Changing a nanobody against a DUF2188 protein

The target is a DUF2188 domain-containing protein from Sphingomonadaceae, possibly just one domain of it. Its site is a set of strands and their adjoining loops, where aromatic and aliphatic side chains lie among charged ones.

Target sequence: MVEIIPFRPAALRSAGHRVDVHDFVRIWVVVVWRGRAVLSQREFPEREDAVTYAQQRACELECSLIHHPTCAGGGSH

The binder is a 120-residue nanobody, numbered sequentially along the chain rather than by an antibody scheme.

Starting design: QVQLQESGGGLVQAGGSLRLSCAASGSIFEDAIVDWDRQAPGKQRELVATILPLGRAIYADSVKGRFTISRDNAKNTVYLQMNSLKPEDTAVYYCNARRYDDDDRYEPYWGQGTQVTVSS

Modelled complex:
Amino acid sequence: MVEIIPFRPAALRSAGHRVDVHDFVRIWVVVVWRGRAVLSQREFPEREDAVTYAQQRACELECSLIHHPTCAGGGSH
Amino acid sequence: QVQLQESGGGLVQAGGSLRLSCAASGSIFEDAIVDWDRQAPGKQRELVATILPLGRAIYADSVKGRFTISRDNAKNTVYLQMNSLKPEDTAVYYCNARRYDDDDRYEPYWGQGTQVTVSS
């Protein structure tokens, strides 16, 4: 069975925005996406500053905030 | 379906240089975070270098100053220039790209790896 959820044009105003926080050990990078496009990219030497900024951007854009795991131990597939 | 292929690995003496290439079968790199990882025998895979969509490069402390990541979007290729190579750089090097598609799906792409062996 296919779940059908009514979709309204207004939902498109928030569609595709995401705020990602990437942890590169000594630098944290906040990337704001819309679809596949990067709207902004900002680097922070402290995790707490990156998270605070990312939370503010996600709130302003009414979108999800995604924290990516630390890259120091390598990525999985 | 876009695929990645690493090349340029080989055997080199300590102090030497190699340039690795990661070629994509389609135009994906301007919209992606591209990482070079490596894995030595008996060790966990580790991040070596990243190039961000807007061109900022990030390096692991162990390679900073010796390695340079770069991108040529016209050739759909990302490079890792490795200078002043050391035996501890011996590993299989993997390219991966991370991006979102038009449906908000996150599309990770991985290559098969290329062997780098640095002899003393």

All structures and binding effects here come from computation, not experiment. Each round is built on the current lead, initially the starting design, and compared with it.

Round 1 makes P53A in CDR2, and predicted binding is much weaker. The binder's Pro53 rests against target Val38, while the alanine variant has no reliably modelled position on the target. Proline offers a nonpolar ring and a restrained backbone, and losing either could matter.

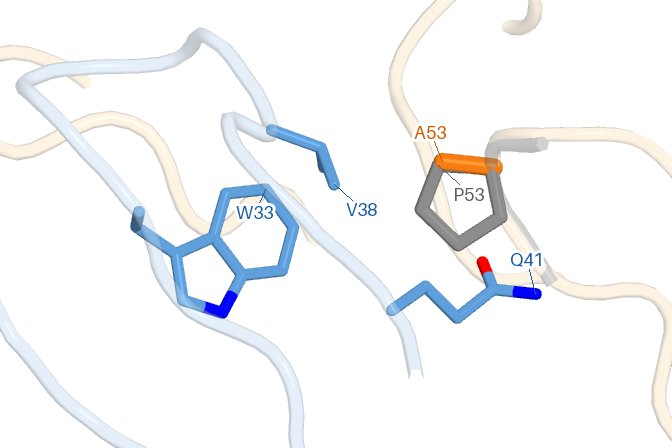
P53A, overlaid on the earlier pose near target Trp33, Val38 and Gln41, with the old side chain gray, the new one orange and target residues blue. These views use one predicted model apiece and draw its polar contacts as dashes; only those that persist from model to model count as bonds in the text.

Round 2 pairs L52P with D104Q, giving far weaker predicted binding. In the lead, CDR2's Leu52 nestles against target Phe24, Val29 and Gln41, and CDR3's Asp104 forms a salt bridge with target Arg18. Proline could distort the loop and glutamine removes the charge, but the variant does not dock convincingly and the effects cannot be separated.

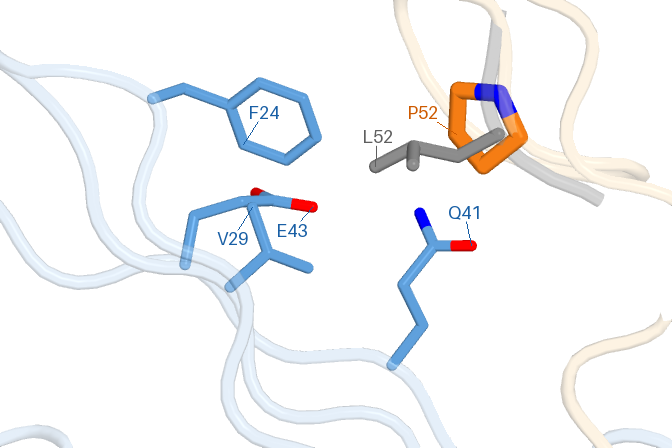
L52P, overlaid on the earlier pose, with target Phe24, Val29, Gln41 and Glu43.

Round 3 tries I58D+D101K. Predicted binding weakens, and the complex becomes uncertain. Ile58 of CDR2 lies on target Phe24 and Ile27, a greasy surface unlikely to welcome aspartate. Asp101 of CDR3 only grazes target Gly35 and Arg36, though a lysine there might be repelled by the arginine. Either change could be responsible.

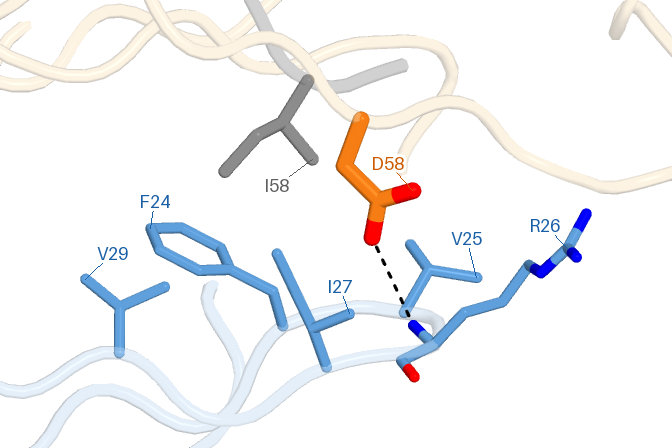
I58D beside target Phe24, Arg26, Ile27 and Val29.

Round 4 tests L52T alone, and predicted binding is much weaker, with no dependable placement. Threonine is shorter and more polar than leucine, so it probably covers target Phe24 and Val29 poorly.

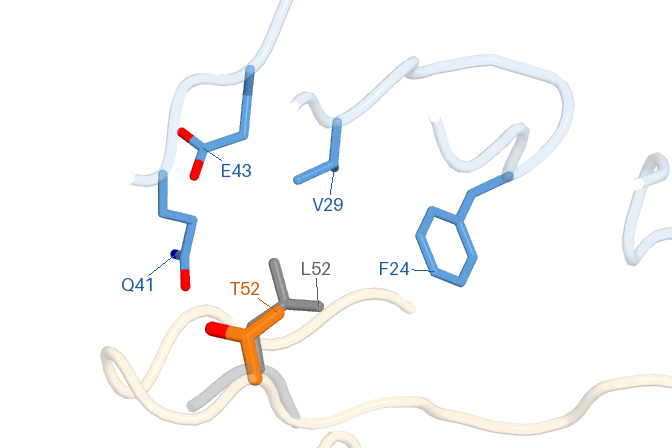
L52T, overlaid on the earlier pose, with target Phe24, Val29, Gln41 and Glu43.

Round 5 introduces D102Y in CDR3, which weakens predicted binding. The binder's Asp102 makes a salt bridge with target Arg36, and tyrosine cannot supply that charge. The variant's pose is unresolved, so the lost pairing is a plausible cause only.

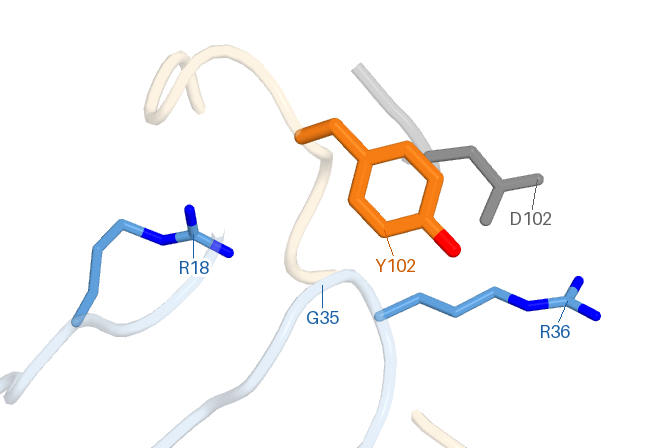
D102Y, overlaid on the earlier pose, with target Arg18, Gly35 and Arg36.

With R98L in round 6, predicted binding is far weaker and no clear complex emerges. Arg98 of CDR3 merely brushes target His22 and Phe24, so its contacts do not explain the size of the loss. It may help shape the binder's own loop.

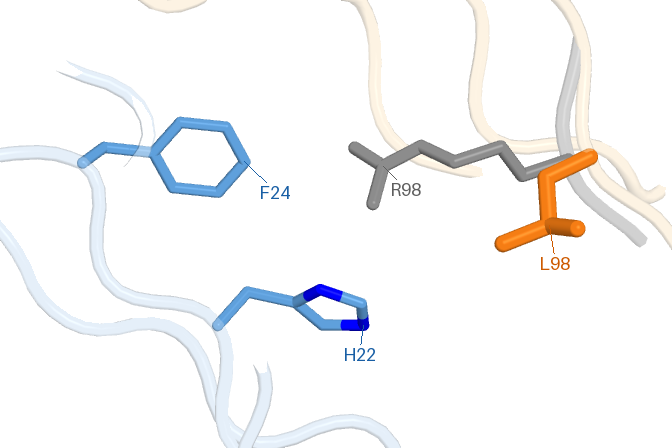
R98L, overlaid on the earlier pose, with target His22 and Phe24.

Round 7 makes I58L, and predicted binding is again much weaker, without a trustworthy pose. Leucine keeps the size and nonpolar character of the isoleucine lying on target Phe24 and Ile27, and differs only in branching. The contacts offer no clear explanation.

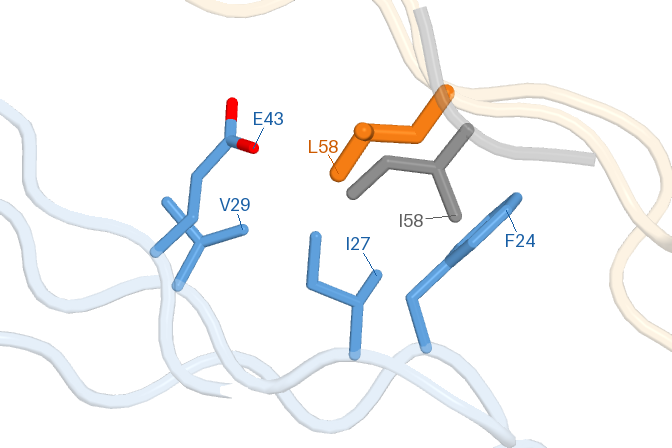
I58L with target Phe24, Ile27, Val29 and Glu43.

Round 8 combines R98E+D102S, for weaker predicted binding and an unsettled complex. One change reverses the charge near target His22 and Phe24, and the other removes the acid paired with target Arg36. Both binder positions have already proved sensitive alone, so neither can be singled out.

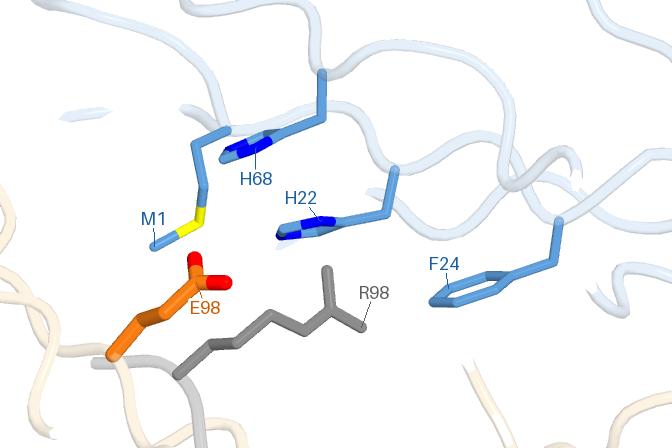
R98E with target Met1, His22, Phe24 and His68.

Round 9 brings L54R+R56F to CDR2. Predicted binding is far weaker, and the binder cannot be placed reliably. In the lead, Leu54 touches target Val38 and Gln41 and hydrogen-bonds to the latter through its backbone, while Arg56 forms a salt bridge with target Glu43. The pair puts a charge by the valine and a nonpolar ring by the glutamate, probably a mismatch at both spots.

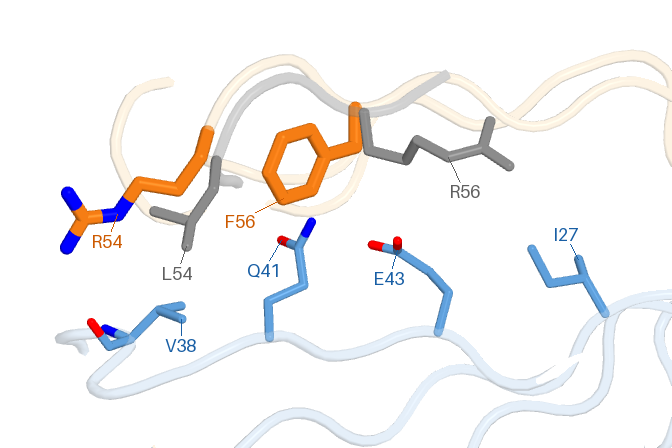
L54R+R56F, overlaid on the earlier pose, with target Ile27, Val38, Gln41 and Glu43.

Round 10 makes L52G, and predicted binding is much weaker, again with no firm pose. Glycine removes the side chain that met target Phe24, Val29 and Gln41. Together with the threonine and proline variants, this suggests a need for leucine's nonpolar reach.

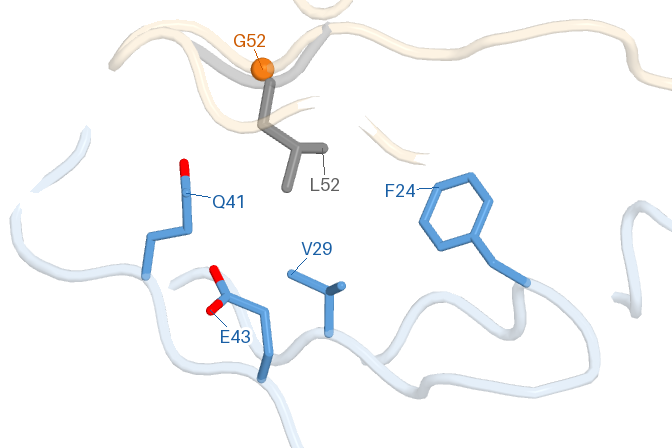
L52G, overlaid on the earlier pose, with target Phe24, Val29, Gln41 and Glu43.

In round 11, T50M+R56Q gives weaker predicted binding and a doubtful docking. Thr50 of CDR2 sits against target Phe24, where a longer methionine may not fit, and glutamine cannot keep the salt bridge to target Glu43. Their separate effects are unknown.

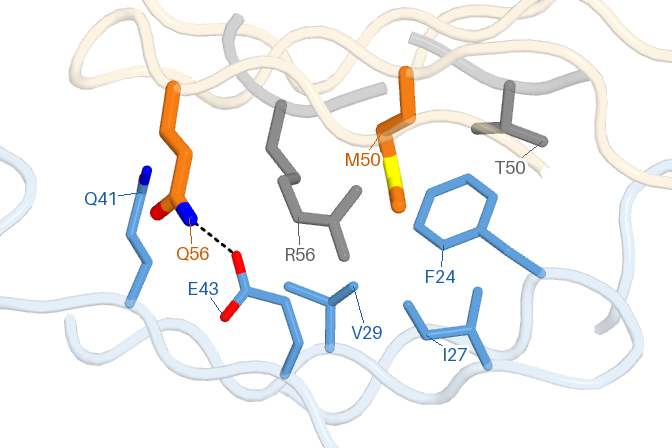
T50M+R56Q with target Phe24, Ile27, Val29, Gln41 and Glu43.

Round 12 tries F29L in CDR1. Predicted binding is stronger, and this becomes the current lead. Neither side chain makes lasting contact with the target, although the binder's Leu54 now also reaches target Ser40. The benefit is presumably indirect, perhaps through the way the loops settle.

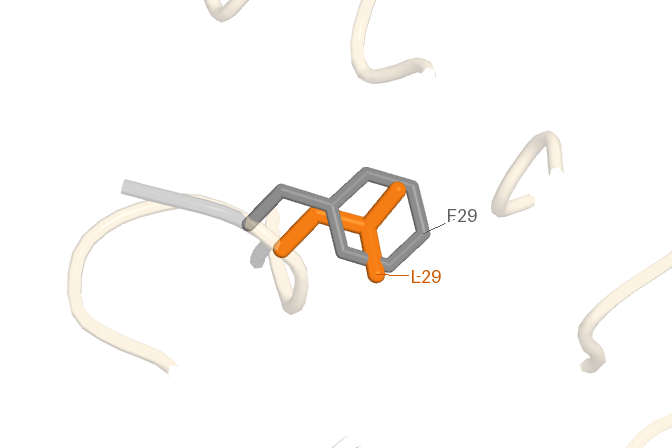
F29L, with no target residue near enough to be drawn.

Round 13 makes I33F, also in CDR1, and predicted binding strengthens. In the current lead, Ile33 touches target His22. Phenylalanine keeps that contact and extends to target Phe24 and Val31, while the binder's Asp31 comes against target Val38. The broader ring appears to cover this aromatic and aliphatic patch more fully. The change is carried forward.

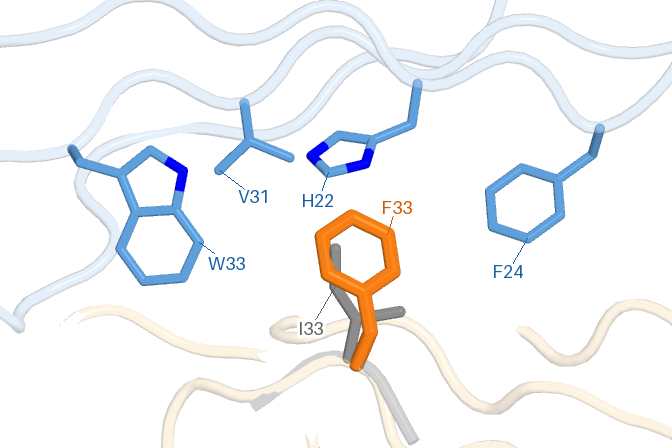
I33F with target His22, Phe24, Val31 and Trp33.

Round 14 tests F33Y+T50Y, and predicted binding is far weaker, with no credible pose. The binder's Phe33 and Thr50 both meet target Phe24. An added hydroxyl at one position and a much larger ring at the other may overcrowd that spot, but neither is tested alone.

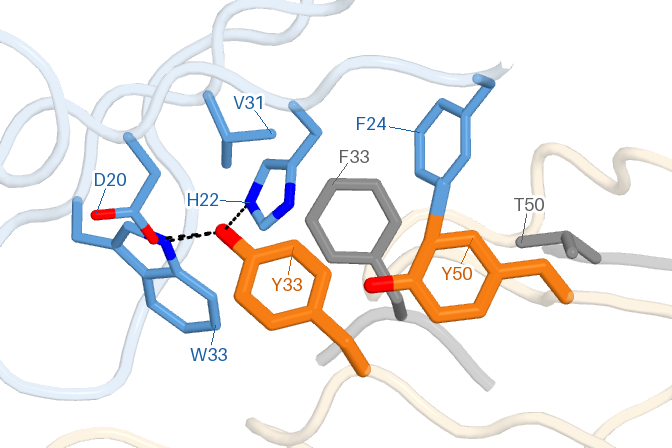
F33Y+T50Y with target Asp20, His22, Phe24, Val31 and Trp33.

Round 15 applies D104L+Y106F to CDR3, giving stronger predicted binding and a new lead. Position 104 gives up its salt bridge with target Arg18, and the leucine lies against target Gly35 instead. Where Tyr106 touched target His68, phenylalanine also meets target His22 and Trp33. Elsewhere, the binder's Tyr100 gains contact with target Arg36, and its Asp31 touches target Ala37 and hydrogen-bonds to the backbone of Val38. Wider nonpolar contact seems to outweigh the lost charge pair, though the credit belongs to the two changes together.

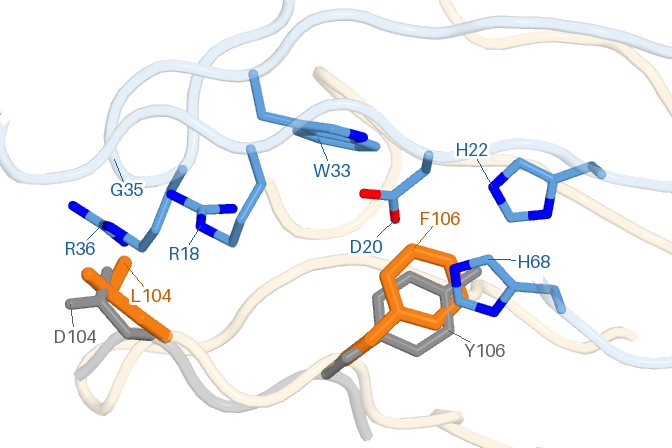
D104L+Y106F with target Arg18, His22, Trp33, Gly35, Arg36 and His68.

Round 16 makes D31N in CDR1, leaving predicted binding about the same. Asparagine keeps the contacts with target Ala37 and Val38 and the hydrogen bond to the Val38 backbone, so the charge seems dispensable. The lead retains aspartate.

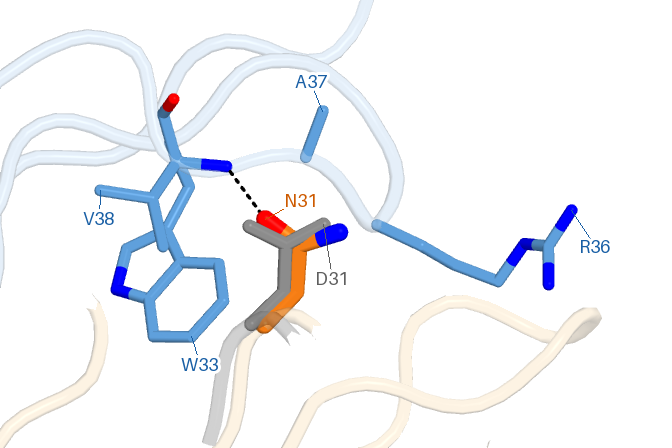
D31N with target Trp33, Arg36, Ala37 and Val38.

Round 17 repeats I58L on the current lead, and predicted binding is essentially unchanged. Leucine lies on target Phe24 and Ile27 just as isoleucine does. The large loss in round 7 therefore cannot mean that leucine never fits here, and the interface may now be more forgiving. Isoleucine stays.

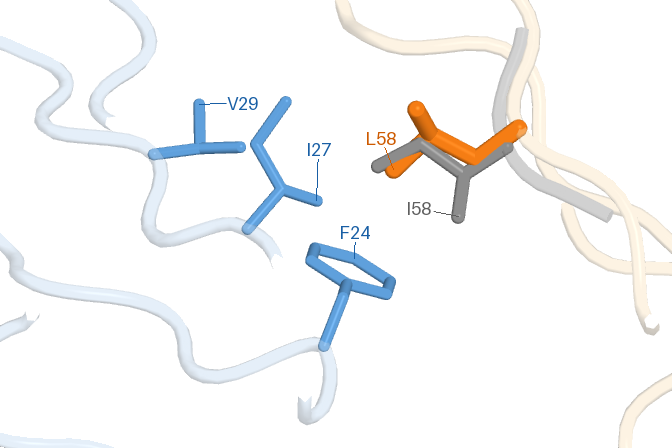
I58L with target Phe24, Ile27 and Val29.

Round 18 tries R99T in CDR3, with little difference in predicted binding. Arg99 places a positive charge near target Arg36, whereas threonine avoids this and only skims target Trp33. However, the binder's Tyr100 loses touch with target Arg36, and its Phe106 with target Trp33. These losses may cancel the relief from repulsion, and the change is not kept.

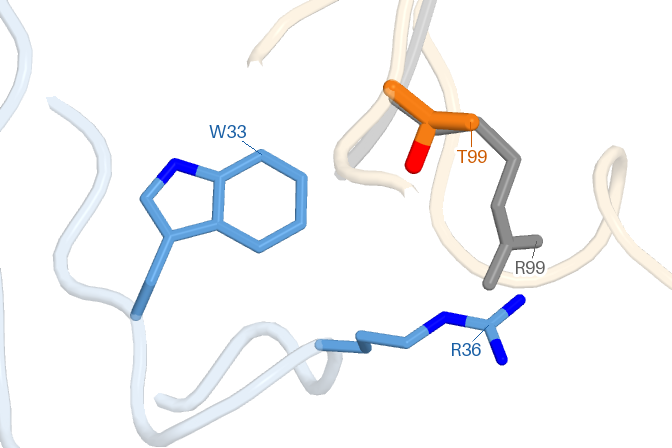
R99T with target Trp33 and Arg36.

The best design is the lead from round 15, carrying F29L+I33F+D104L+Y106F. Its predicted binding is far stronger than that of the starting design, and its interface is modelled with confidence.

Final design: QVQLQESGGGLVQAGGSLRLSCAASGSILEDAFVDWDRQAPGKQRELVATILPLGRAIYADSVKGRFTISRDNAKNTVYLQMNSLKPEDTAVYYCNARRYDDDLRFEPYWGQGTQVTVSS

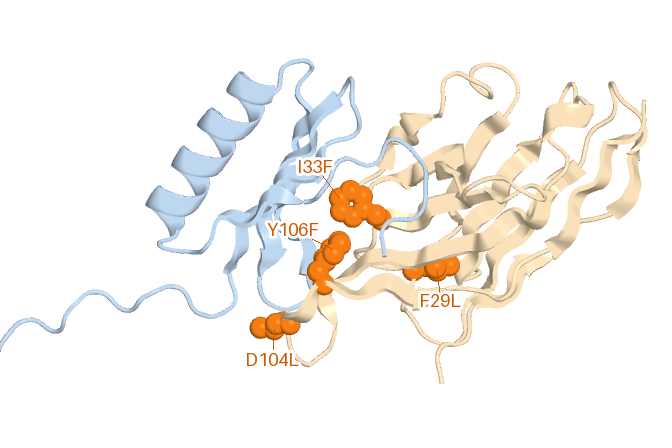
The whole final complex, with the target pale blue, the binder pale orange and side chains that differ from the start as orange spheres.

The predictions favor a binder that covers the target's nonpolar surface around His22, Phe24, Val29, Val31 and Trp33. On the binder, that means phenylalanine at 33, leucine at 52 and an aliphatic residue at 58, with Thr50 and framework Leu47 also meeting target Phe24. Pro53 and Leu54 cover target Val38, whose backbone takes a hydrogen bond from either aspartate or asparagine at binder position 31. Leu104 with Phe106 is favored as a pair, and Leu29 seems to help from outside the interface.

Around this core, the modelled complex pairs binder Arg56 with target Glu43, binder Asp102 with target Arg36 and binder Asp61 with target Arg26, while binder Tyr100 hydrogen-bonds to target Asp20. The salt bridge to target Arg18 can be traded away. The predictions argue against shrinking the binder's Leu52, replacing Pro53, Arg98 or Asp102, or placing tyrosines at 33 and 50 together. Variants that bring charge to the nonpolar contacts or remove Arg56 also fare poorly, though each is tested only alongside another change.